# Side-chain replacements in an antibody against the toxin RelE

A protein surface that mixes oily side chains, charged groups and exposed backbone poses an awkward problem. A binder has to cover the nonpolar parts while compensating any polar group it cuts off from water. The target here, the addiction module toxin RelE from Desulfovibrionaceae, presented such a surface to an antibody Fv. All structures and binding outcomes below were computed, and experiments might tell a different story.

Target sequence: MNKVDWERPLTEDEKEFLEHMIEGLPNYIARQRVHIFLGGWFEGKTLANADLNGDGPRSMIKGGRRVLYETRDLVEWAIRYFGIKRIENKLLFVRARAA

Starting antibody: VH: QVQLVQSGAEVKKPGASVKVSCKAFGYTSADYSDHWVRQAPGQGLEWVGWIKGPDGRTNYAQKFQGRVTMTRDTSISTAYMELSRLRSDDTAVYYCARSEYDVLTNSLSVYWGQGTMVTVSS VL: DIQMTQSPSSVSASVGDRVTIACRASQSVFVLLNWYQQRPGKAPQLLIYAASVLHSGVPSRFSGSGSGTDFTLTINSLQPEDFATYYCQQLFGSSFTFGGGTKLEIK

Here is the predicted structure of the unmutated complex.
């Protein structure tokens, strides 16, 4: 079971990646638009399955007929779920389950 | 929808400061950021920095760090960019641009001001 | 930090032509890339955001593609109003750098 540990403090690299990533994104992203803004990280069904299992982003806001994620929570979720690492002094998003 | 109107052209001497204003008219979403972009005569676009969100968080391009300050007065819907210790290579048109995401239409828009010419000459 | 290399720097083309403009980032910017059009004497205008999404009102002859480091803007069936300078801009990291621009001129 892939439970995200929200009590674990982010590393400095993770904080840096989070801030870099969210600065170019809207503050809220609709669930059906996640692949547009975060394409290449994960498929939409991964996020939907995580939500069903209680392992998704910490917050979900219902706006009218749509589910919205706060972008900071969404990106932090992806960082905790997949992991990142620094390669050649550049931050790269990598799969947390590569091993 | 949103129209941005900038303050008028400025002529400055080296070493002076300039403060450019950008007033927004029309409806705006809560999810927006104000950017400043400059363009020297005959040159391309250069990003200067942005101010974002209700808390007014800023981020500046490294070459302007320590010389630029971006602020806003939300009561009059106006953003400001102040650039200090001017040099001749700061001569450029300075644009403000507002990046807005509308969650209802699920779309991003970028609105631009008309530009403010800043000329730095001795 | 992130360098954006745009090519070609200029291109001459005729109405009806298909034009392709490339933008390369020095490191991955994911899909955080915008394309802008700037007509002479005017402010830039957004064409495409998130690498591939057309801004509202932009004609469908414009398209964008790419992710990571390599991006392409394509104009199918060039129209007279398309003669302008085009810029990419990355929106990852601490500085949202622009490419050097591509001037599209009438042949």
């Amino acid at each position: 079971m892939n439970k995200v540990d929200w009590e674990r403090p982010l590393t400095e690299d993770e904080k840096e990646f989070l801030e870099h990533m969210i600065e170019g994104l809207p503050n809220y992203i609709a669930r059906q638009r996640v692949h547009i803004f975060l394409g290449g990280w994960f498929e939409g069904k991964t996020l939907a399955n995580a939500d069903l299992n209680g392992d998704g982003p910490r917050s979900m806001i219902k706006g009218g007929r749509r589910v919205l994620y706060e972008t900071r929570d969404l990106v932090e979720w992806a960082i905790r779920y997949f992991g990142i690492k620094r390669i050649e002094n550049k931050l790269l998003f990598v799969r947390a389950r590569a091993a | 929808q949103v129209q941005l109107v900038q303050s008028g052209a400025e002529v400055k001497k080296p070493g002076a400061s300039v403060k450019v204003s950008c007033k927004a008219f029309g409806y705006t979403s809560a999810d927006y950021s104000d950017h400043w972009v400059r363009q020297a005569p005959g040159q391309g676009l250069e990003w200067v920095g942005w101010i974002k969100g209700p808390d007014g968080r800023t981020n500046y391009a490294q070459k302007f760090q320590g010389r630029v300050t971006m602020t806003r007065d939300t009561s009059i819907s106006t953003a400001y960019m102040e650039l200090s210790r001017l040099r001749s290579d700061d001569t450029a048109v300075y644009y403000c641009a507002r990046s807005e995401y509308d969650v209802l239409t699920n779309s991003l828009s970028v609105y631009w001001g008309q530009g403010t010419m800043v000329t730095v000459s001795s | 930090d992130i360098q954006m290399t745009q090519s070609p720097s200029s291109v001459s083309a005729s109405v009806g032509d298909r034009v392709t403009i490339a933008c390369r980032a020095s490191q991955s910017v994911f899909v955080l890339l915008n394309w802008y059009q700037q007509r002479p004497g005017k402010a830039p205008q957004l064409l495409i955001y998130a690498a591939s999404v057309l801004h509202s009102g932009v004609p469908s002859r414009f398209s964008g593609s790419g992710s990571g480091t390599d991006f392409t803007l394509t104009i199918n069936s060039l129209q007279p109003e398309d003669f302008a300078t085009y810029y990419c801009q990355q929106l990852f990291g601490s500085s949202f750098t622009f490419g050097g621009g591509t001037k599209l001129e009438i042949k």

The prefixes H: and L: mark the antibody's heavy and light chains, and unprefixed residues belong to the target. Numbering is sequential along each chain. Each trial altered the running best, initially the starting antibody, and only improvements were carried forward.

## Trial 1: L:Tyr49 to Met

Taken on its own, L:Tyr49 to Met appeared to disfavor predicted binding. This framework tyrosine had hydrogen-bonded to Arg33 and rested against Phe37. The variant could not be placed reliably, but methionine lacks both the hydroxyl and the ring, and either loss could have mattered.

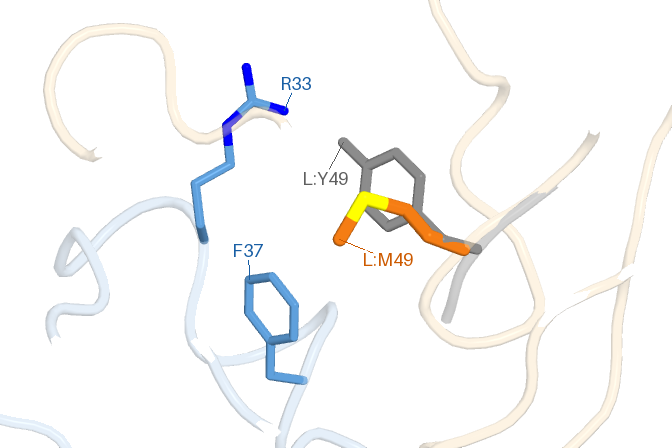
L:Tyr49 to Met beside Arg33 and Phe37, with the old side chain gray, the new one orange and target residues blue. Only one of the repeated predictions is pictured each time, with dashes for its possible hydrogen bonds; only those that persist from model to model count as bonds in the text.

## Trial 2: H:Asn106 to Leu

Relative to the running best, H:Asn106 to Leu strengthened the modelled association. In CDR-H3, asparagine had lain against Arg33 and made a backbone hydrogen bond to it. Leucine kept both interactions and also reached Ala30, Gln32 and Arg66. Long polar side chains have carbon-rich stems, and covering them may have helped. The replacement was carried forward.

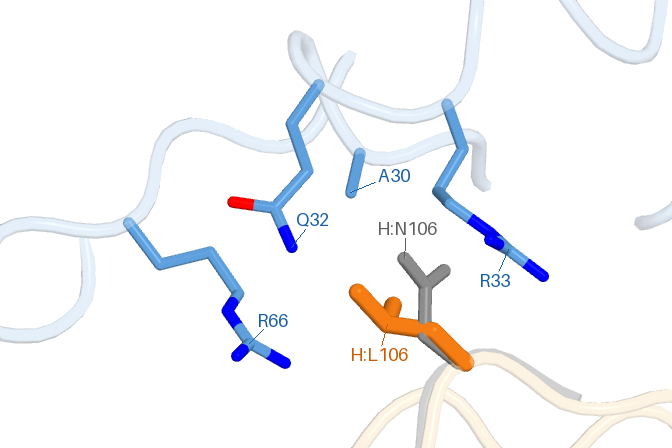
H:Asn106 to Leu, with Ala30, Gln32, Arg33 and Arg66.

## Trial 3: H:Lys52 to Val

H:Lys52 to Val raised a flag for a large predicted affinity loss. The CDR-H2 lysine had donated a hydrogen bond to the backbone of Glu23. No dependable binding geometry emerged for valine, whose short, nonpolar side chain cannot supply that bond.

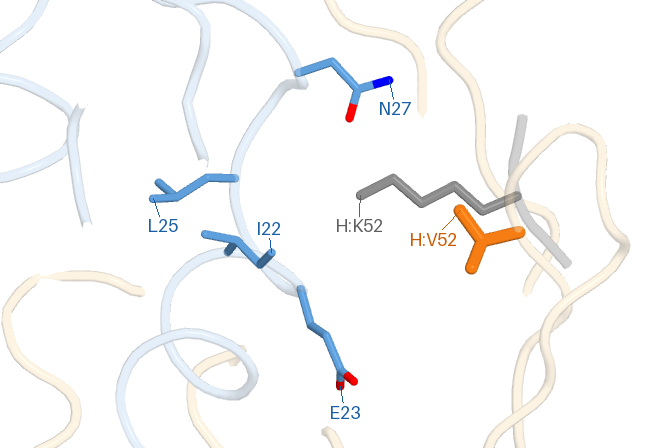
H:Lys52 to Val, with Ile22, Glu23, Leu25 and Asn27.

## Trial 4: L:Phe30 to Leu and L:Phe92 to Thr

Together, L:Phe30 to Leu and L:Phe92 to Thr were predicted to make the antibody a far less potent binder. These rings, in CDR-L1 and CDR-L3, had shared Phe17 and Met21, with L:Phe92 also meeting His20. Smaller side chains probably covered this helix poorly, although the variant's placement was uncertain and neither replacement was tested alone.

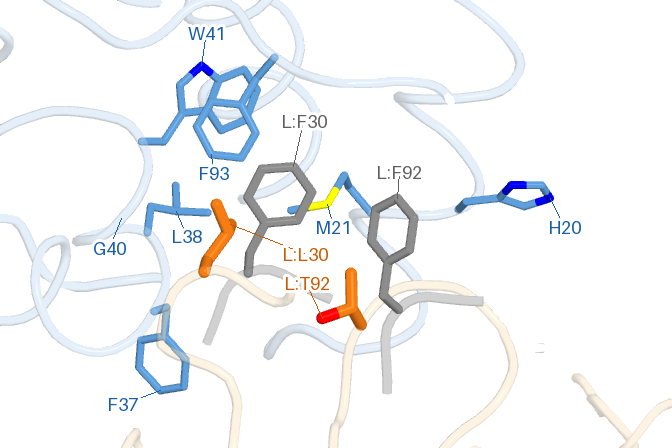
L:Phe30 to Leu and L:Phe92 to Thr, with target residues including His20, Met21, Trp41 and Phe93.

## Trial 5: L:Phe30 to Met

For the L:Phe30 to Met variant, computed affinity fell. Methionine retained Met21 and traded Phe17 for Leu38, Trp41 and Phe93. Elsewhere, the heavy chain gained contacts with Leu25 and Pro26, while other light-chain residues lost theirs with His20, Met21 and Phe37. A rigid ring may have seated the light chain better than a flexible hydrophobic group.

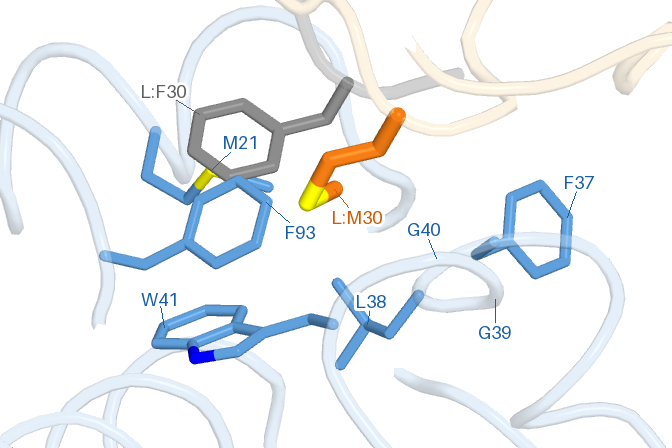
L:Phe30 to Met, with target residues including Met21, Leu38, Trp41 and Phe93.

## Trial 6: H:Tyr101 to Arg and L:Phe30 to Lys

With H:Tyr101 to Arg and L:Phe30 to Lys, the variant was expected to bind far more weakly than the running best. The CDR-H3 tyrosine had covered Pro26 and Phe37, and the phenylalanine had covered Phe17 and Met21. No trustworthy complex resulted, plausibly because burying charges against nonpolar groups is costly.

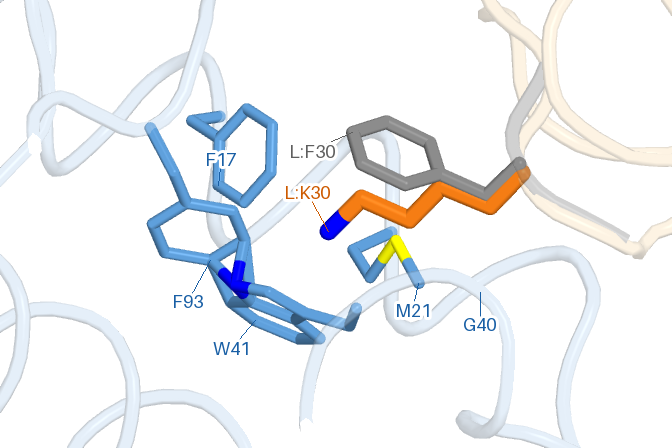
L:Phe30 to Lys, with the variant overlaid on the earlier design's pose near Phe17, Met21, Trp41 and Phe93.

## Trial 7: L:Phe96 to Thr

By itself, L:Phe96 to Thr appeared to strongly disfavor modelled binding. The CDR-L3 ring had lain over Glu23 and Gly24, where glycine leaves the backbone accessible to a flat partner. Threonine was perhaps too small for that role, though its contacts could not be established.

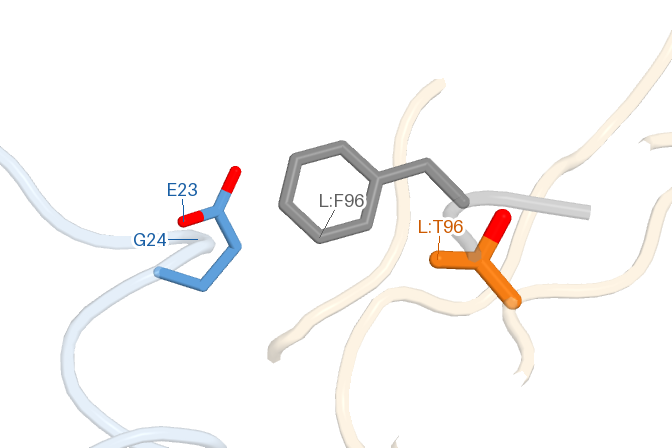
L:Phe96 to Thr, with Glu23 and Gly24.

## Trial 8: L:Phe96 to Leu

Compared with the running best, L:Phe96 to Leu greatly weakened the predicted association. Leucine only grazed Glu23 and no longer reached Gly24. Despite some new contacts elsewhere, H:Arg57 lost its salt bridge to Glu23, and H:Leu104 its backbone hydrogen bond to Arg66. Alongside the threonine result, this suggested that ring shape mattered beyond simple hydrophobicity.

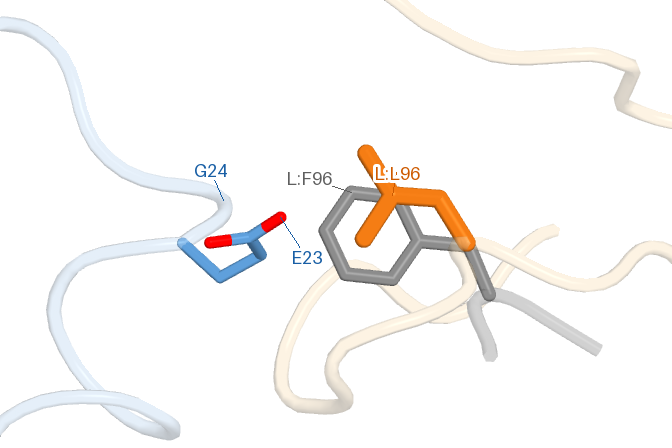
L:Phe96 to Leu, with Glu23 and Gly24.

## Trial 9: L:Leu32 to Gln and L:Phe96 to Tyr

The pairing of L:Leu32 to Gln and L:Phe96 to Tyr was flagged for a computed affinity loss. In CDR-L1, glutamine kept leucine's contact with Leu25 but exchanged Met21 for Gly24. Tyrosine hydrogen-bonded to the backbone of Glu23 and Gly24, where phenylalanine had packed. The new bonds may not have repaid the cost of burying polar groups, but either replacement could have been responsible.

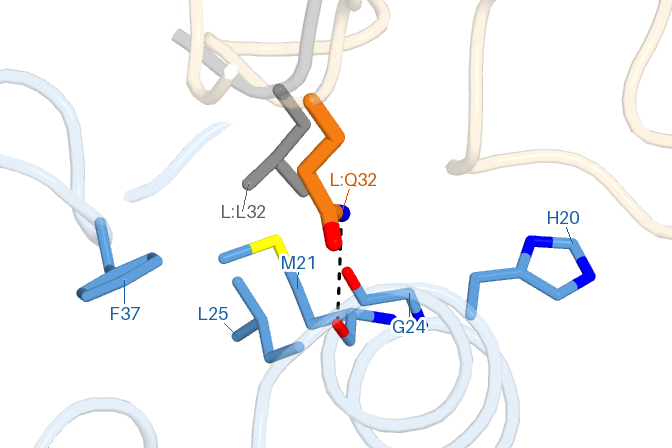
L:Leu32 to Gln, with His20, Met21, Gly24, Leu25 and Phe37.

## Trial 10: H:Tyr101 to Phe and L:Phe92 to Tyr

H:Tyr101 to Phe plus L:Phe92 to Tyr rendered the binder less potent in the prediction. H:Phe101 held Pro26 but lost Phe37, while L:Tyr92 kept Phe17, His20 and Met21. H:Lys52 gained a salt bridge to Glu23. Reduced coverage of Phe37 was one possible cause, and an extra hydroxyl beside the oily helix face was another.

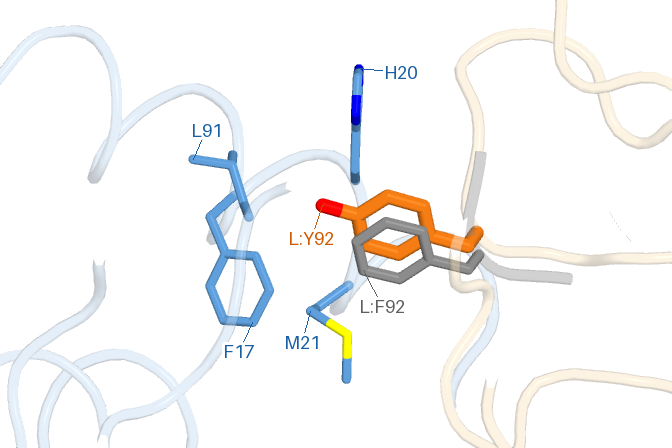
L:Phe92 to Tyr, with Phe17, His20, Met21 and Leu91.

## Trial 11: H:Arg57 to Glu and H:Asn59 to Ala

For the variant combining H:Arg57 to Glu and H:Asn59 to Ala, predicted affinity fell sharply. In CDR-H2, arginine had formed a salt bridge with Glu23, which asparagine merely brushed. Turning attraction into repulsion was the likeliest explanation, though the replacements were not separated and the new geometry remained unresolved.

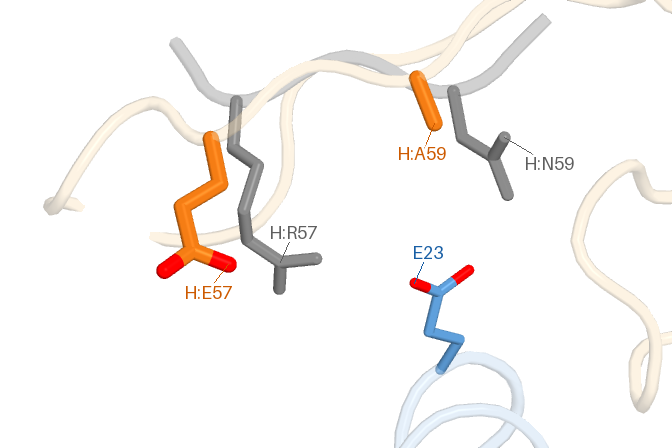
H:Arg57 to Glu and H:Asn59 to Ala, with Glu23.

## Trial 12: H:Tyr101 to Trp

Set against the running best, the H:Tyr101 to Trp variant was computed to bind more tightly. Tryptophan kept Pro26 and Phe37 and added Leu25. Nearby, H:Leu106 gained Ile29 but left Arg66, and the loop's backbone hydrogen bonds to Arg33 and Arg66 disappeared. The broader ring's nonpolar coverage apparently outweighed those losses, and the replacement was kept.

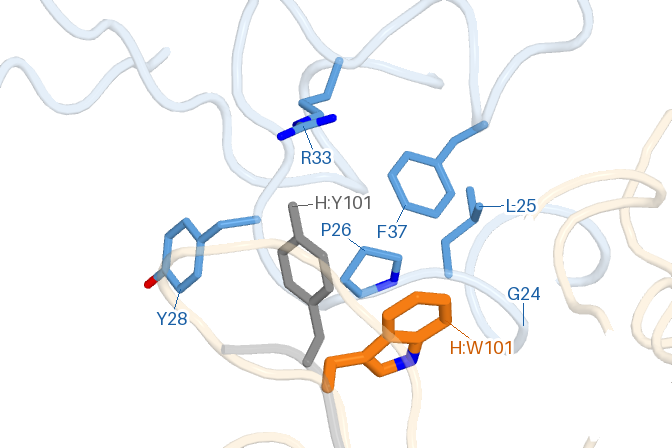
H:Tyr101 to Trp, with target residues including Leu25, Pro26 and Phe37.

## Trial 13: H:Asp31 to Leu

In isolation, H:Asp31 to Leu appeared to disfavor computed binding. The CDR-H1 aspartate had hydrogen-bonded to both the backbone and side chain of Asn27. Leucine still touched that residue but made neither bond, suggesting that this spot needed a polar partner.

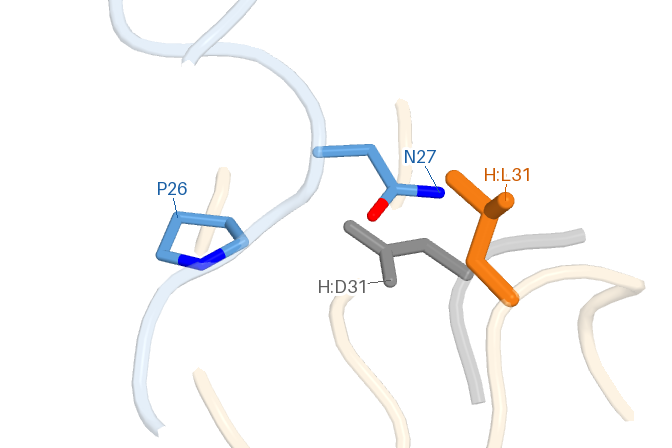
H:Asp31 to Leu, with Pro26 and Asn27.

## Trial 14: H:Lys52 to Tyr

Relative to the running best, H:Lys52 to Tyr severely weakened the modelled association. Lysine had engaged Glu23 through a salt bridge and a hydrogen bond to its backbone, whereas tyrosine bonded to Asn27. H:Arg57 also lost its salt bridge to Glu23, and a new hydrogen bond from H:Asn59 seemingly could not compensate. As with valine, removing the long, positive side chain looked costly.

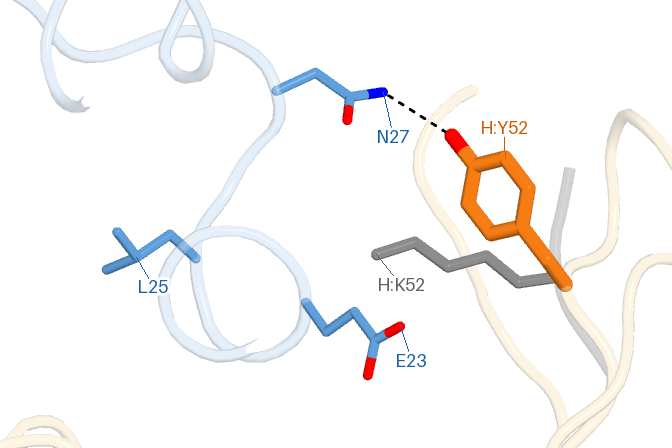
H:Lys52 to Tyr, with Glu23, Leu25 and Asn27.

## Trial 15: H:Leu106 to Asn and L:Val31 to Ser

H:Leu106 to Asn with L:Val31 to Ser was flagged for a predicted affinity gain, and both were carried forward. Leucine had contacted Tyr28, Ile29, Ala30 and Arg33. The restored asparagine hydrogen-bonded to the backbone of Tyr28 and Ala30 and leaned on Arg33 and Phe37. In CDR-L1, valine had pressed against Phe37, while serine only skimmed it and Ile36. Elsewhere, L:Tyr49 bonded to Arg33, L:Val53 met Ile36, and the backbones of L:Gly93 and His20 formed a hydrogen bond.

Leucine had been preferred in trial 2, so asparagine may have fitted differently alongside H:Trp101, or serine may have let the light chain settle. This trial could not distinguish the two.

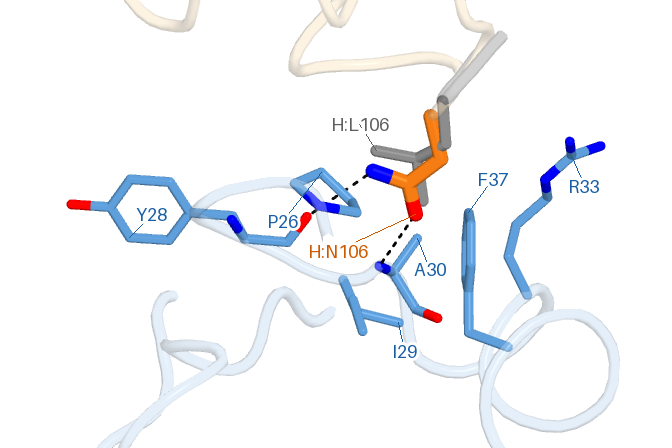
H:Leu106 to Asn, with target residues including Tyr28, Ala30, Arg33 and Phe37.

## Trial 16: L:Tyr49 to Pro and L:Phe92 to Gly

L:Tyr49 to Pro and L:Phe92 to Gly were expected to leave the binder far less potent. Proline gave up the Arg33 hydrogen bond and found no consistent partner. Glycine lost Phe17 and Met21 and scarcely reached His20, and several neighboring contacts also vanished. Besides removing rings, both replacements may have disturbed the backbone, since proline restricts it and glycine loosens it.

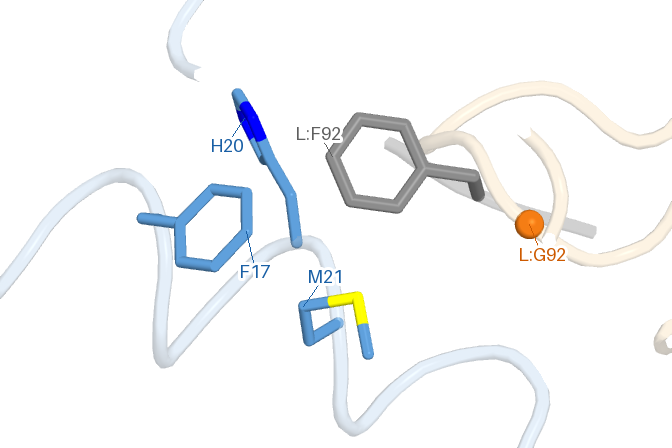
L:Phe92 to Gly, with Phe17, His20 and Met21.

## Trial 17: L:Ser94 to Lys

For the L:Ser94 to Lys variant, predicted affinity stayed roughly level. The CDR-L3 serine had made only glancing contact with His20, while lysine lay against it. The fuller contact brought no clear benefit, and the running best stood.

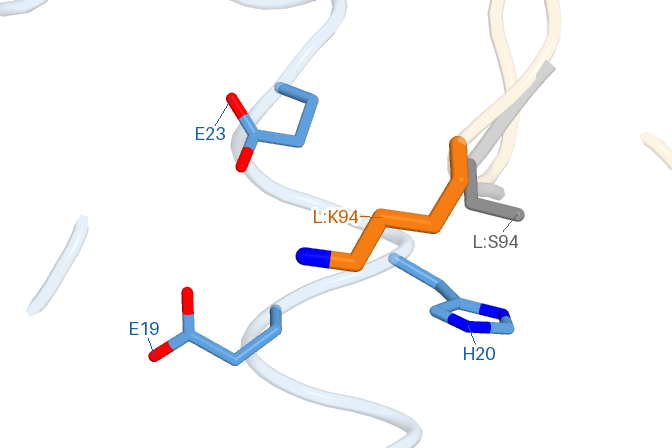
L:Ser94 to Lys, with Glu19, His20 and Glu23.

## The final design: H:Tyr101 to Trp and L:Val31 to Ser

The overall best came from trial 15. With H:Asn106 restored, it differed from the start only by H:Tyr101 to Trp and L:Val31 to Ser. Its predicted binding was far better than the starting antibody's, and its interface was modelled with moderate confidence.

Final sequence: VH: QVQLVQSGAEVKKPGASVKVSCKAFGYTSADYSDHWVRQAPGQGLEWVGWIKGPDGRTNYAQKFQGRVTMTRDTSISTAYMELSRLRSDDTAVYYCARSEWDVLTNSLSVYWGQGTMVTVSS VL: DIQMTQSPSSVSASVGDRVTIACRASQSVFSLLNWYQQRPGKAPQLLIYAASVLHSGVPSRFSGSGSGTDFTLTINSLQPEDFATYYCQQLFGSSFTFGGGTKLEIK

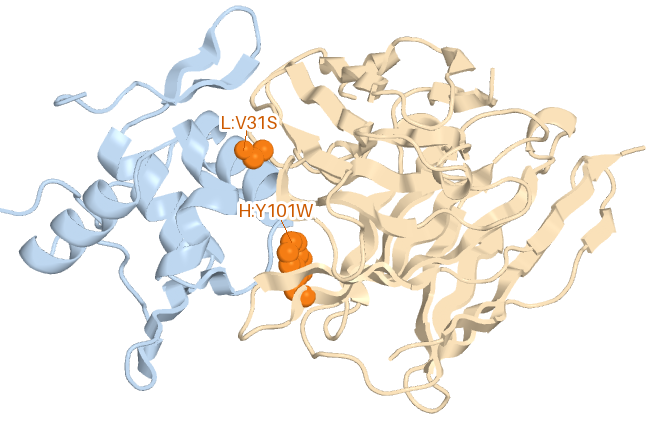
The final complex, with the target pale blue, the antibody pale orange, and the changed side chains H:Trp101 and L:Ser31 as orange spheres.

## What this target wants from a binder

The predictions favored aromatic rings across the nonpolar surface: L:Phe30 and L:Phe92 over Phe17 and Met21, L:Phe96 against Glu23, and the broad H:Trp101 over Leu25, Pro26 and Phe37. Around these they favored matched polar partners, with positive H:Lys52 and H:Arg57 near Glu23, H:Asp31 bonding to Asn27, and L:Tyr49 bonding to Arg33. Small L:Ser31 and hydrogen-bonding H:Asn106 were favored as a pair, although H:Leu106 had helped in an earlier setting.

The predictions argued against trading the rings for smaller or more flexible side chains, even hydrophobic ones, and against removing the polar partners of Glu23 and Asn27. Less directly, the paired replacements warned against putting charges on the oily patches or a negative side chain opposite Glu23.